# Nanobody substitutions against a bacterial DUF4258 protein

A helical glutamate, ringed by side chains from the nanobody's binding loops, is the most distinctive residue of this site on a bacterial DUF4258 domain-containing protein. The structures and binding effects here are all model predictions, and experiments might show something different.

Target sequence: MEARDKPIRFTQHARLRLARGTTVEEVITCIRVAPWKPTTRGRWECLLEVSFEGFWNGRRYNRKQVRPIFVEEADAIVVITVYVYFLPKGGLKEENHAHHL

Starting nanobody: EVQLVESGGGLVQAGGSLRLSCAASGFTFTSHRFDWYRQAPGKQRVVVASILTSGSAYYSNSVKGRFTISRDNAKNTVYLQMNSLKPEDTAVYYCAAAPVSLSQDEFYGYWGQGTQVTVSS

Modelled complex:
Amino acid sequence: MEARDKPIRFTQHARLRLARGTTVEEVITCIRVAPWKPTTRGRWECLLEVSFEGFWNGRRYNRKQVRPIFVEEADAIVVITVYVYFLPKGGLKEENHAHHL
Amino acid sequence: EVQLVESGGGLVQAGGSLRLSCAASGFTFTSHRFDWYRQAPGKQRVVVASILTSGSAYYSNSVKGRFTISRDNAKNTVYLQMNSLKPEDTAVYYCAAAPVSLSQDEFYGYWGQGTQVTVSS
């Protein structure tokens, strides 16, 4: 959509949330490529699954999902926060929040 | 000076293939992610494919399985291989590049001039 080529800006809160296991590059890619879904408070979200390799409690996680929460302003897209999920191969979708690395 | 020069567009029949190229200069190629956008007549410009600095590729649902984005770091060139083309793929295709670093306020991209792709039945 047209909003997808606006500049993308991160709030200070969103920048800190990158430490949950994602990068600026992955968040930007999600917003540019993935479908936007409305969420609460007039915000948007999107979801991107990226390749990942990591271990937690001896279990291999090879899927990572990045879910930015953002608003569209007149001249920019502003990322408010970001959720990151780590999943095993074939793992559960939306409920697998507990495995942040 | 930064330049992105798209090439490889043209007229092709439905079911055919085209390979677009985006030659980049004036910046460190390997530090940038690249997107292919397209803009159909009377429509907004949208991303169809992205390639990250790692080489990982992502696609919109409308082109997934038919288009392949790739990069050749030795030639400073990004490609879009477009197979099984449909009339709805008719658009101007733009290459865009952006640095991938944590910045304070905004992220800027560089844009090429575009190359026309026309798919006839």
């Amino acid at each position: 959509m047209e909003a997808r080529d606006k500049p993308i800006r991160f709030t200070q809160h969103a920048r800190l949330r990158l430490a949950r296991g994602t990068t600026v590059e992955e968040v930007i890619t999600c917003i540019r490529v993935a479908p936007w879904k409305p969420t609460t408070r007039g915000r948007w979200e999107c979801l991107l699954e990226v390749s990942f390799e990591g271990f937690w409690n001896g279990r291999r996680y090879n899927r990572k999902q990045v879910r930015p929460i953002f608003v569209e302003e007149a001249d920019a897209i502003v990322v408010i926060t970001v959720y990151v999920y780590f999943l095993p191969k074939g793992g559960l979708k939306e409920e697998n929040h507990a495995h942040h690395l | 000076e930064v330049q992105l020069v798209e090439s490889g567009g043209g007229l092709v029949q439905a079911g055919g293939s085209l390979r677009l190229s985006c030659a980049a200069s004036g910046f460190t190629f390997t530090s940038h992610r690249f997107d292919w956008y397209r803009q159909a007549p009377g429509k907004q410009r949208v991303v169809v494919a992205s390639i990250l600095t790692s080489g990982s590729a992502y696609y919109s649902n409308s082109v997934k399985g038919r288009f392949t984005i790739s990069r050749d770091n030795a030639k400073n060139t990004v490609y879009l291989q477009m197979n099984s083309l449909k009339p709805e793929d008719t658009a101007v295709y733009y290459c865009a590049a952006a640095p991938v670093s944590l910045s304070q306020d905004e992220f800027y991209g560089y844009w090429g001039q575009g190359t026309q792709v026309t798919v006839s039945s």

Numbering runs sequentially along each chain and follows no antibody scheme. The glutamate is target Glu25, met in the starting design by binder Arg33, Leu52, Thr53 and Val100. CDR3 also reaches the target strand from Ile8 to Phe10, while the framework lies against target Asp5, Arg32 and Val33. Each mutant is compared with the parent, meaning the best design up to that point.

## Tyrosine 59 to valine

Changing tyrosine 59 to valine in CDR2 is predicted to weaken binding. The tyrosine only grazes target Val33, yet the mutant cannot be placed reliably on the target. So light a contact does not explain the loss. Tyrosine stays.

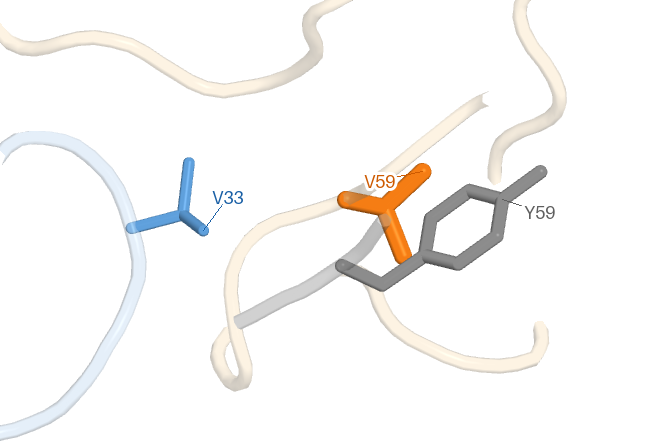
Tyrosine 59 to valine near target Val33, with the old side chain gray, the new one orange and the target residue blue. The close-ups each come from a single predicted structure, whose polar contacts are dashed; some don't hold up in repeat predictions, and the text doesn't count them.

## Threonine 53 to histidine

The CDR2 mutant with threonine 53 changed to histidine ranks far worse than the parent. Threonine packs against target Glu25 and hydrogen-bonds to it, including through the backbone. The mutant has no dependable pose, possibly because an imidazole ring cannot fit where a small hydroxyl side chain meets the glutamate.

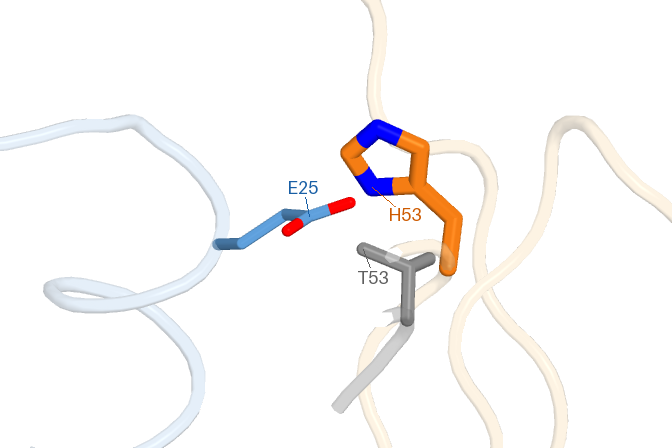
Threonine 53 to histidine beside target Glu25.

## Phenylalanine 107 to tyrosine

Changing phenylalanine 107 to tyrosine in CDR3 is predicted to strengthen binding. Phenylalanine makes a main-chain hydrogen bond with the backbone of target Ile8 and rests against Phe10, Val24 and Ile28, a hydrophobic patch between strand and helix. Tyrosine keeps all of this and also packs against Ile8, which suggests that the slightly longer side chain fills the site better. Tyr107 is carried forward.

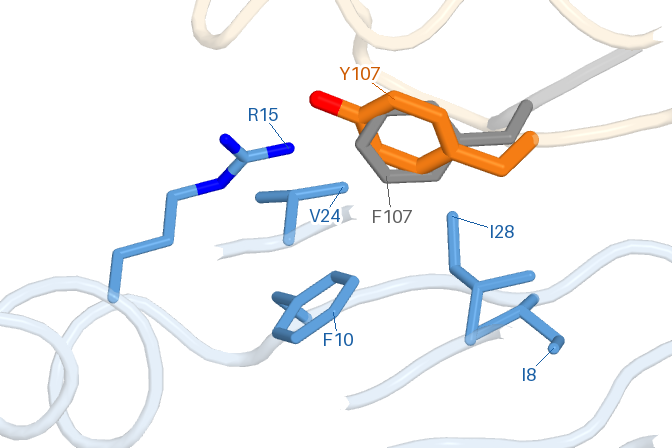
Phenylalanine 107 to tyrosine among target Ile8, Phe10, Arg15, Val24 and Ile28.

## Threonine 53 to lysine

Predicted binding is much weaker when threonine 53 is changed to lysine. A positive charge might seem a natural partner for target Glu25, but no convincing complex emerges. The threonine's close hydrogen bonding probably depends on a geometry that a long, flexible lysine cannot reproduce.

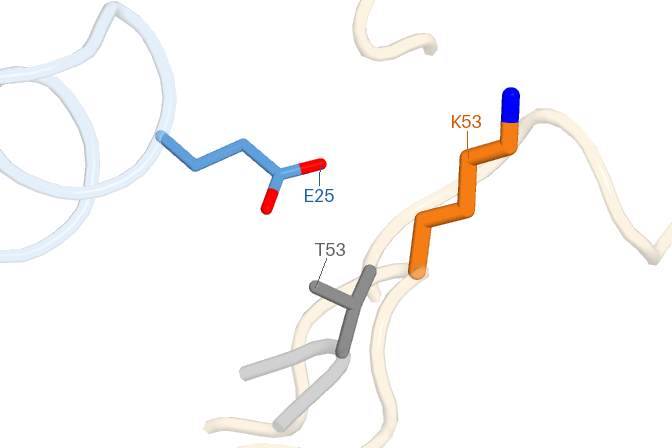
Threonine 53 to lysine next to target Glu25.

## Leucine 52 to phenylalanine

Changing leucine 52 to phenylalanine in CDR2 is predicted to diminish binding. Leucine lies against target Glu25 and Thr29, and the ring keeps those contacts while reaching Val50. Its neighbors change, however: binder Tyr58 loses target Thr29 and gains Val33, binder Val47 loses target Arg32, and binder Arg33 is no longer close to that arginine. The added bulk may disturb the surrounding fit by more than the new contacts repay.

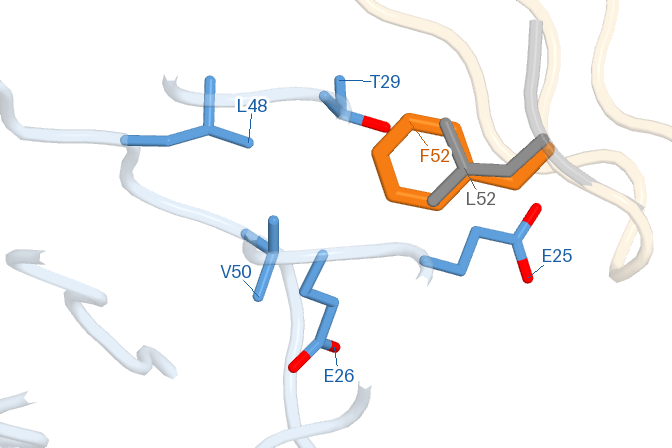
Leucine 52 to phenylalanine with target Glu25, Glu26, Thr29, Leu48 and Val50.

## Glutamate 106 to glycine

With glutamate 106 changed to glycine in CDR3, the design ranks far worse. In the parent, the glutamate packs against target Pro7 and Arg9, though without the salt bridge to Arg9 seen in the starting design. The mutant's placement is uncertain. Glycine removes the side chain and frees the backbone, which could loosen the hold of neighboring Tyr107 on the target strand.

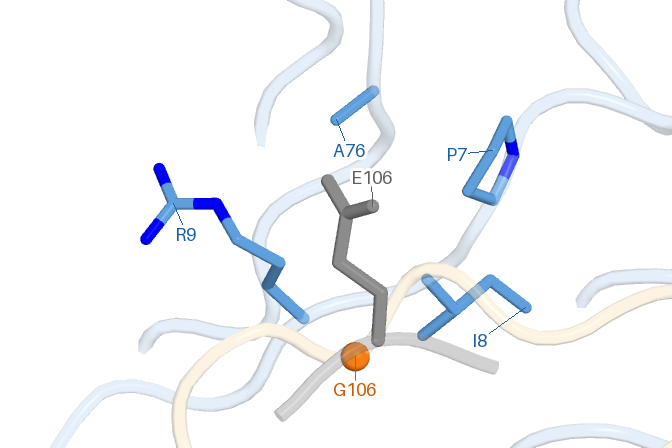
Glutamate 106 to glycine near target Pro7, Ile8, Arg9 and Ala76.

## Arginine 33 to tyrosine

Changing arginine 33 to tyrosine in CDR1 gives weaker predicted binding. The arginine runs along target Glu25, Ile28 and Thr29 and hydrogen-bonds to Thr29, despite sitting near the like charge of target Arg32. Tyrosine would remove that repulsion, but it yields no trustworthy pose. A rigid ring may be unable to follow the helix as arginine does.

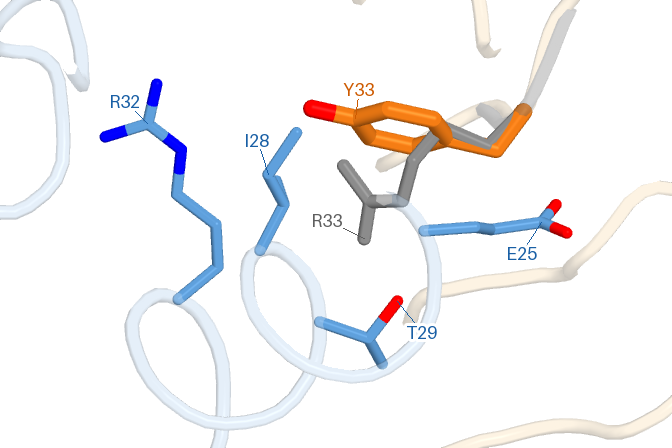
Arginine 33 to tyrosine, laid onto the parent's pose, with target Glu25, Ile28, Thr29 and Arg32.

## Leucine 52 to asparagine

The substitution of leucine 52 to asparagine is predicted to weaken binding greatly. The parent's leucine covers parts of target Glu25 and Thr29, whereas the mutant finds no well-defined position. Both target residues are polar, but their methylene and methyl groups offer a nonpolar surface that probably suits leucine better than an amide of similar size.

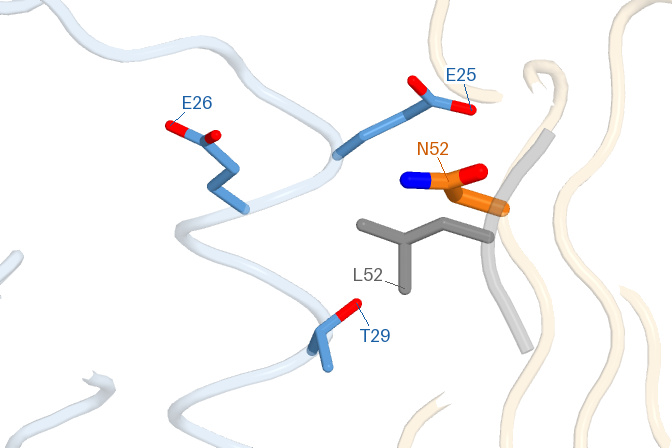
Leucine 52 to asparagine beside target Glu25, Glu26 and Thr29.

## Tyrosine 58 to proline

Changing tyrosine 58 to proline in CDR2 produces a mutant that ranks far worse. The tyrosine spans target Thr29 on the helix and Leu48 and Val50 on a strand. Proline lacks that broad surface and also constrains the backbone. Either effect could be responsible, and the modelled complex is too uncertain to separate them.

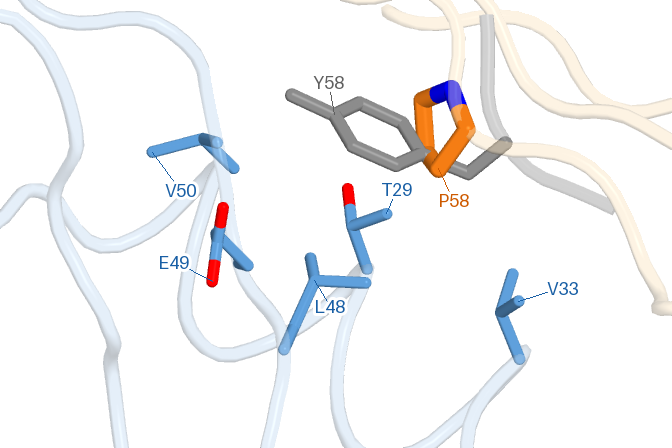
Tyrosine 58 to proline among target Thr29, Val33, Leu48, Glu49 and Val50.

## Glycine 109 to serine

Changing glycine 109 to serine in CDR3 is predicted to boost binding greatly. Glycine has no consistent contact with the target, and serine only brushes target Arg32, so the contacts do not account for the gain. One possibility is that serine limits the loop's flexibility and favors its bound shape. This mutant, with Tyr107 and Ser109, becomes the parent.

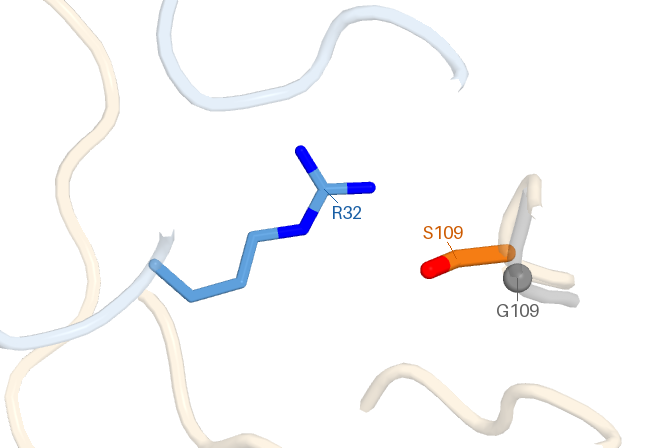
Glycine 109 to serine near target Arg32.

## Valine 100 to asparagine

When valine 100 is changed to asparagine in CDR3, predicted binding is much weaker. Valine packs against target Glu25, and asparagine keeps that contact while adding a hydrogen bond to it. The contacts alone would therefore suggest a gain. The bond may fail to repay the cost of stripping water from the amide, or the branched valine may help to shape the loop.

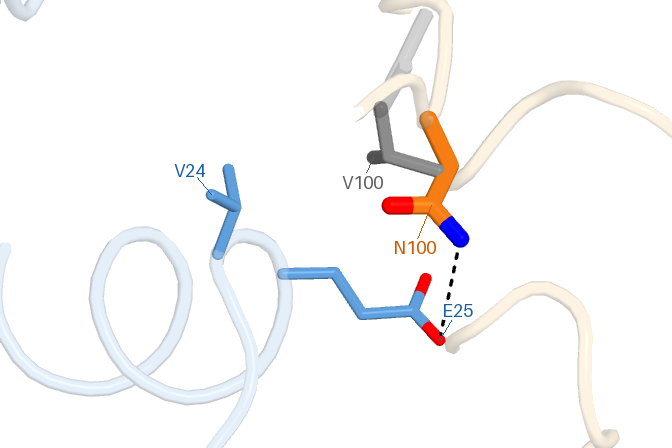
Valine 100 to asparagine with target Val24 and Glu25.

## Arginine 33 to methionine

The arginine 33 to methionine mutant ranks worse. Methionine still lies against target Glu25 and Ile28 and removes the like-charge pairing with target Arg32, but it loses both the packing and the hydrogen bond at Thr29. Together with the tyrosine result, this suggests that arginine's reach and polar tip are worth more than the nearby repulsion costs.

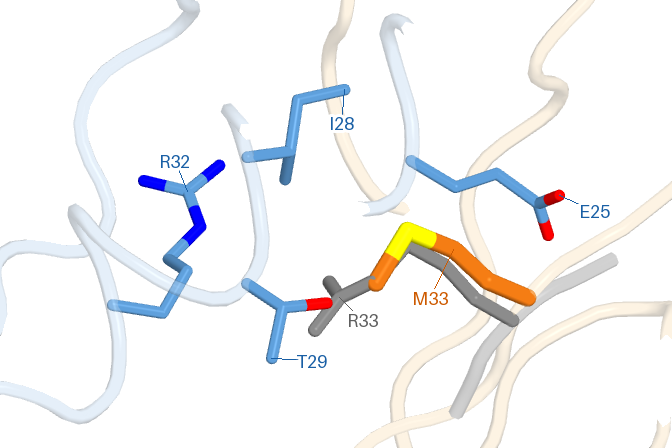
Arginine 33 to methionine alongside target Glu25, Ile28, Thr29 and Arg32.

## Threonine 53 to serine

Changing threonine 53 to serine is predicted to diminish binding. Serine preserves the hydrogen bonding to target Glu25 but no longer packs against it. Since the side chains differ only by a methyl group, that group appears to contribute, through contact or by orienting the hydroxyl. The loss is milder than with histidine or lysine, consistent with a position suited to a small hydroxyl side chain.

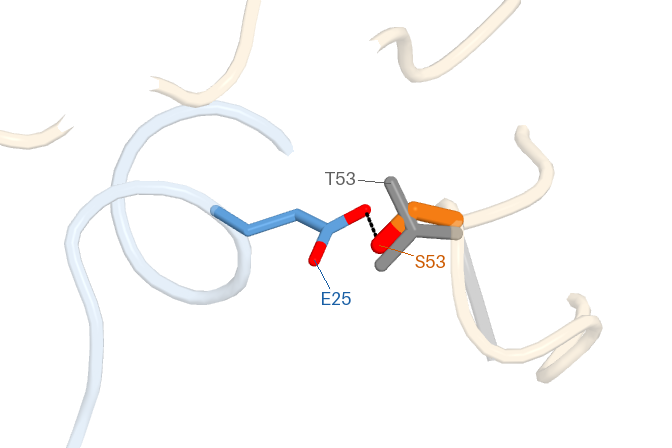
Threonine 53 to serine at target Glu25.

## Leucine 52 to histidine

Predicted binding is far weaker with leucine 52 changed to histidine. Leucine's fit against target Glu25 and Thr29 gives way to a complex with no settled arrangement. Histidine is both polar and ring-shaped. Because asparagine also fares very poorly while phenylalanine costs less, polarity seems the larger problem.

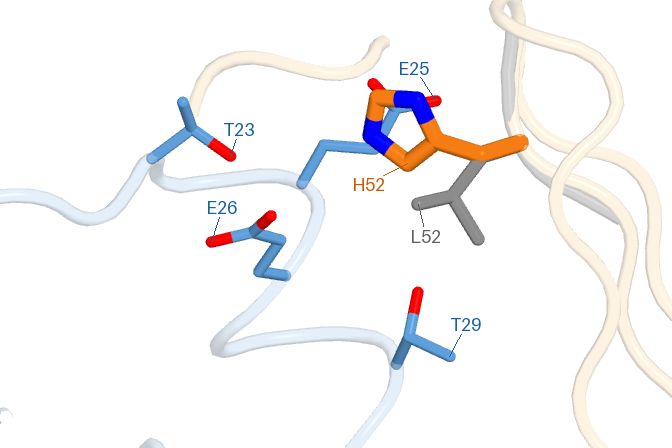
Leucine 52 to histidine, laid onto the parent's pose, with target Thr23, Glu25, Glu26 and Thr29.

## Glutamate 106 to isoleucine

The substitution of glutamate 106 to isoleucine is predicted to strengthen binding. Isoleucine keeps the contact with target Pro7 and gives up Arg9, while binder Gln44 in the framework gains a contact with target Met1. A nonpolar side chain suits the proline ring, and its branching may favor an extended backbone beside Tyr107. Read with the glycine result, this suggests that the position needs a side chain but not a negative charge. Ile106 joins Tyr107 and Ser109 in the parent.

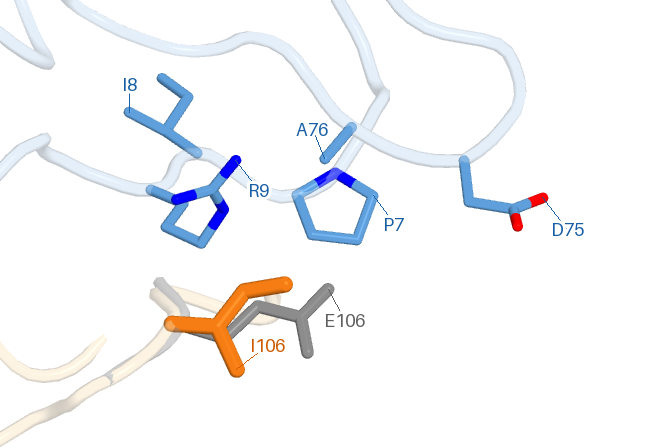
Glutamate 106 to isoleucine near target Pro7, Ile8, Arg9, Asp75 and Ala76.

## Leucine 52 to asparagine, with Ile106 and Ser109

Made in the updated parent, leucine 52 to asparagine again ranks far worse. Leucine still rests on target Glu25 and Thr29, and the mutant again cannot be positioned with any assurance. The CDR3 substitutions apparently do not make up for losing this nonpolar side chain in CDR2.

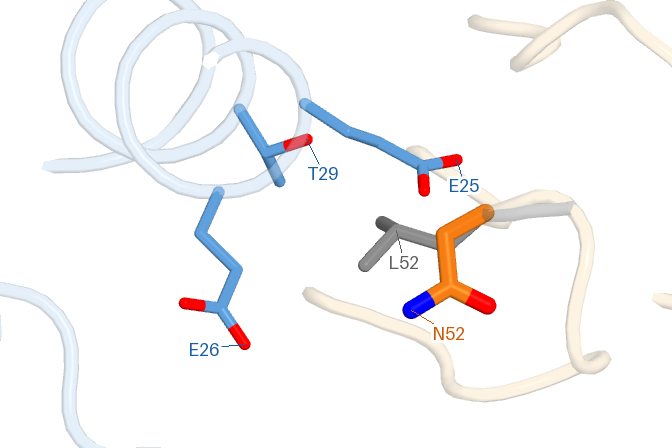
Leucine 52 to asparagine, laid onto the parent's pose, beside target Glu25, Glu26 and Thr29.

## Valine 100 to arginine

Changing valine 100 to arginine is predicted to weaken binding sharply. Arginine packs against target Glu25 as valine does, but forms no salt bridge with it. Nearby, binder Leu102 loses its backbone hydrogen bond to target Arg15, hinting that the loop is disturbed. As with asparagine, the likely lesson is that a compact nonpolar residue suits this position better than a polar partner for the glutamate.

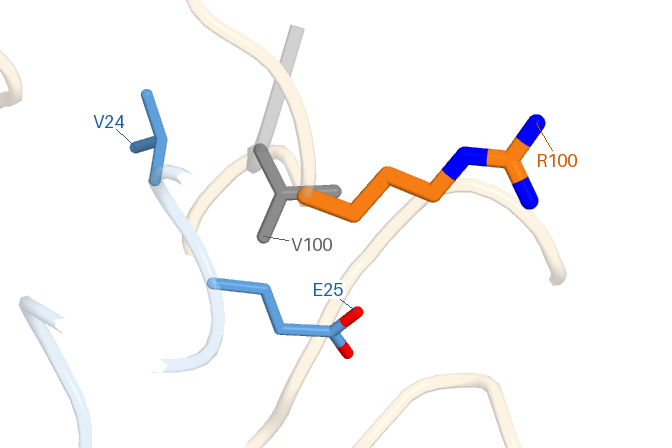
Valine 100 to arginine next to target Val24 and Glu25.

## Tyrosine 107 to leucine

With tyrosine 107 changed to leucine, predicted binding is weaker. The main-chain hydrogen bond with target Ile8 survives, but the packing against Ile8, Phe10, Val24 and Ile28 is gone. Elsewhere in the loop, binder Leu102 picks up target Phe10 and Arg15, binder Asp105 forms a salt bridge with Arg15, and binder Gln104 loses its backbone hydrogen bond to that residue. The new contacts seem insufficient to replace an aromatic ring in the hydrophobic patch, and tyrosine stays.

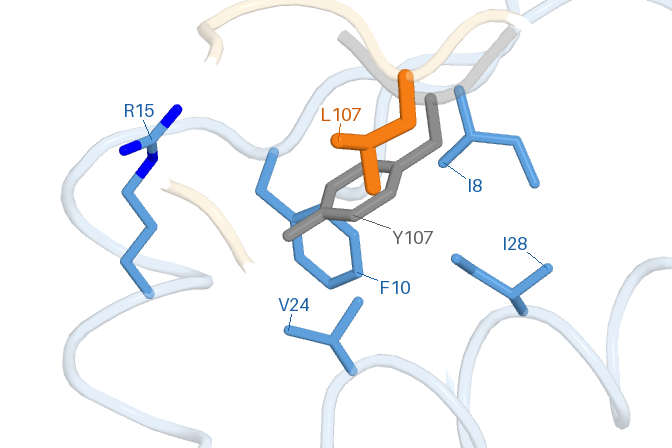
Tyrosine 107 to leucine among target Ile8, Phe10, Arg15, Val24 and Ile28.

## The best-ranked design

The best design combines glutamate 106 to isoleucine, phenylalanine 107 to tyrosine and glycine 109 to serine, all in CDR3. It ranks far better than the starting nanobody, and its interface is predicted with confidence.

Final sequence: EVQLVESGGGLVQAGGSLRLSCAASGFTFTSHRFDWYRQAPGKQRVVVASILTSGSAYYSNSVKGRFTISRDNAKNTVYLQMNSLKPEDTAVYYCAAAPVSLSQDIYYSYWGQGTQVTVSS

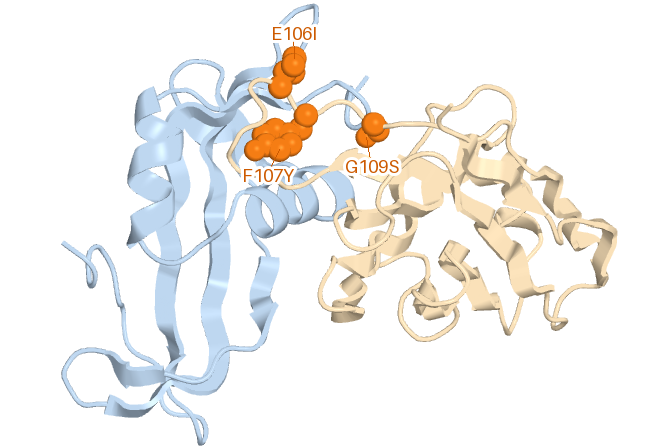
The whole final complex, with the target pale blue, the binder pale orange and the substituted side chains Ile106, Tyr107 and Ser109 as orange spheres.

## What this target wants from a binder

Around target Glu25 and Thr29, the predictions favor close packing with well-placed hydrogen bonds. Binder Thr53 supplies a small hydroxyl side chain for the glutamate, while Leu52 and Val100 supply aliphatic surface beside it. Arg33 is preferred for what appears to be its reach to target Thr29, and Tyr58 bridges from the helix to target Leu48 and Val50. Binder Tyr59 is also worth keeping, although its role is unclear.

In CDR3, the predictions favor an aromatic residue at 107, with tyrosine the best of those tried, bonded through its backbone to target Ile8 and covering Phe10, Val24 and Ile28. They prefer a branched nonpolar residue at 106 against target Pro7, and serine over glycine at 109. The framework contacts of Tyr37, Arg45 and Trp111 with target Asp5 appear in both the starting and final designs, but no substitution tests them.

The predictions disfavor polar residues at 52 and 100, a bulky ring at 52, large side chains at 53, proline at 58, glycine at 106 and leucine in place of the ring at 107. They also give no support to simply setting a positive charge against target Glu25: lysine at 53 and arginine at 100 both rank far worse than the compact, neutral residues they replace.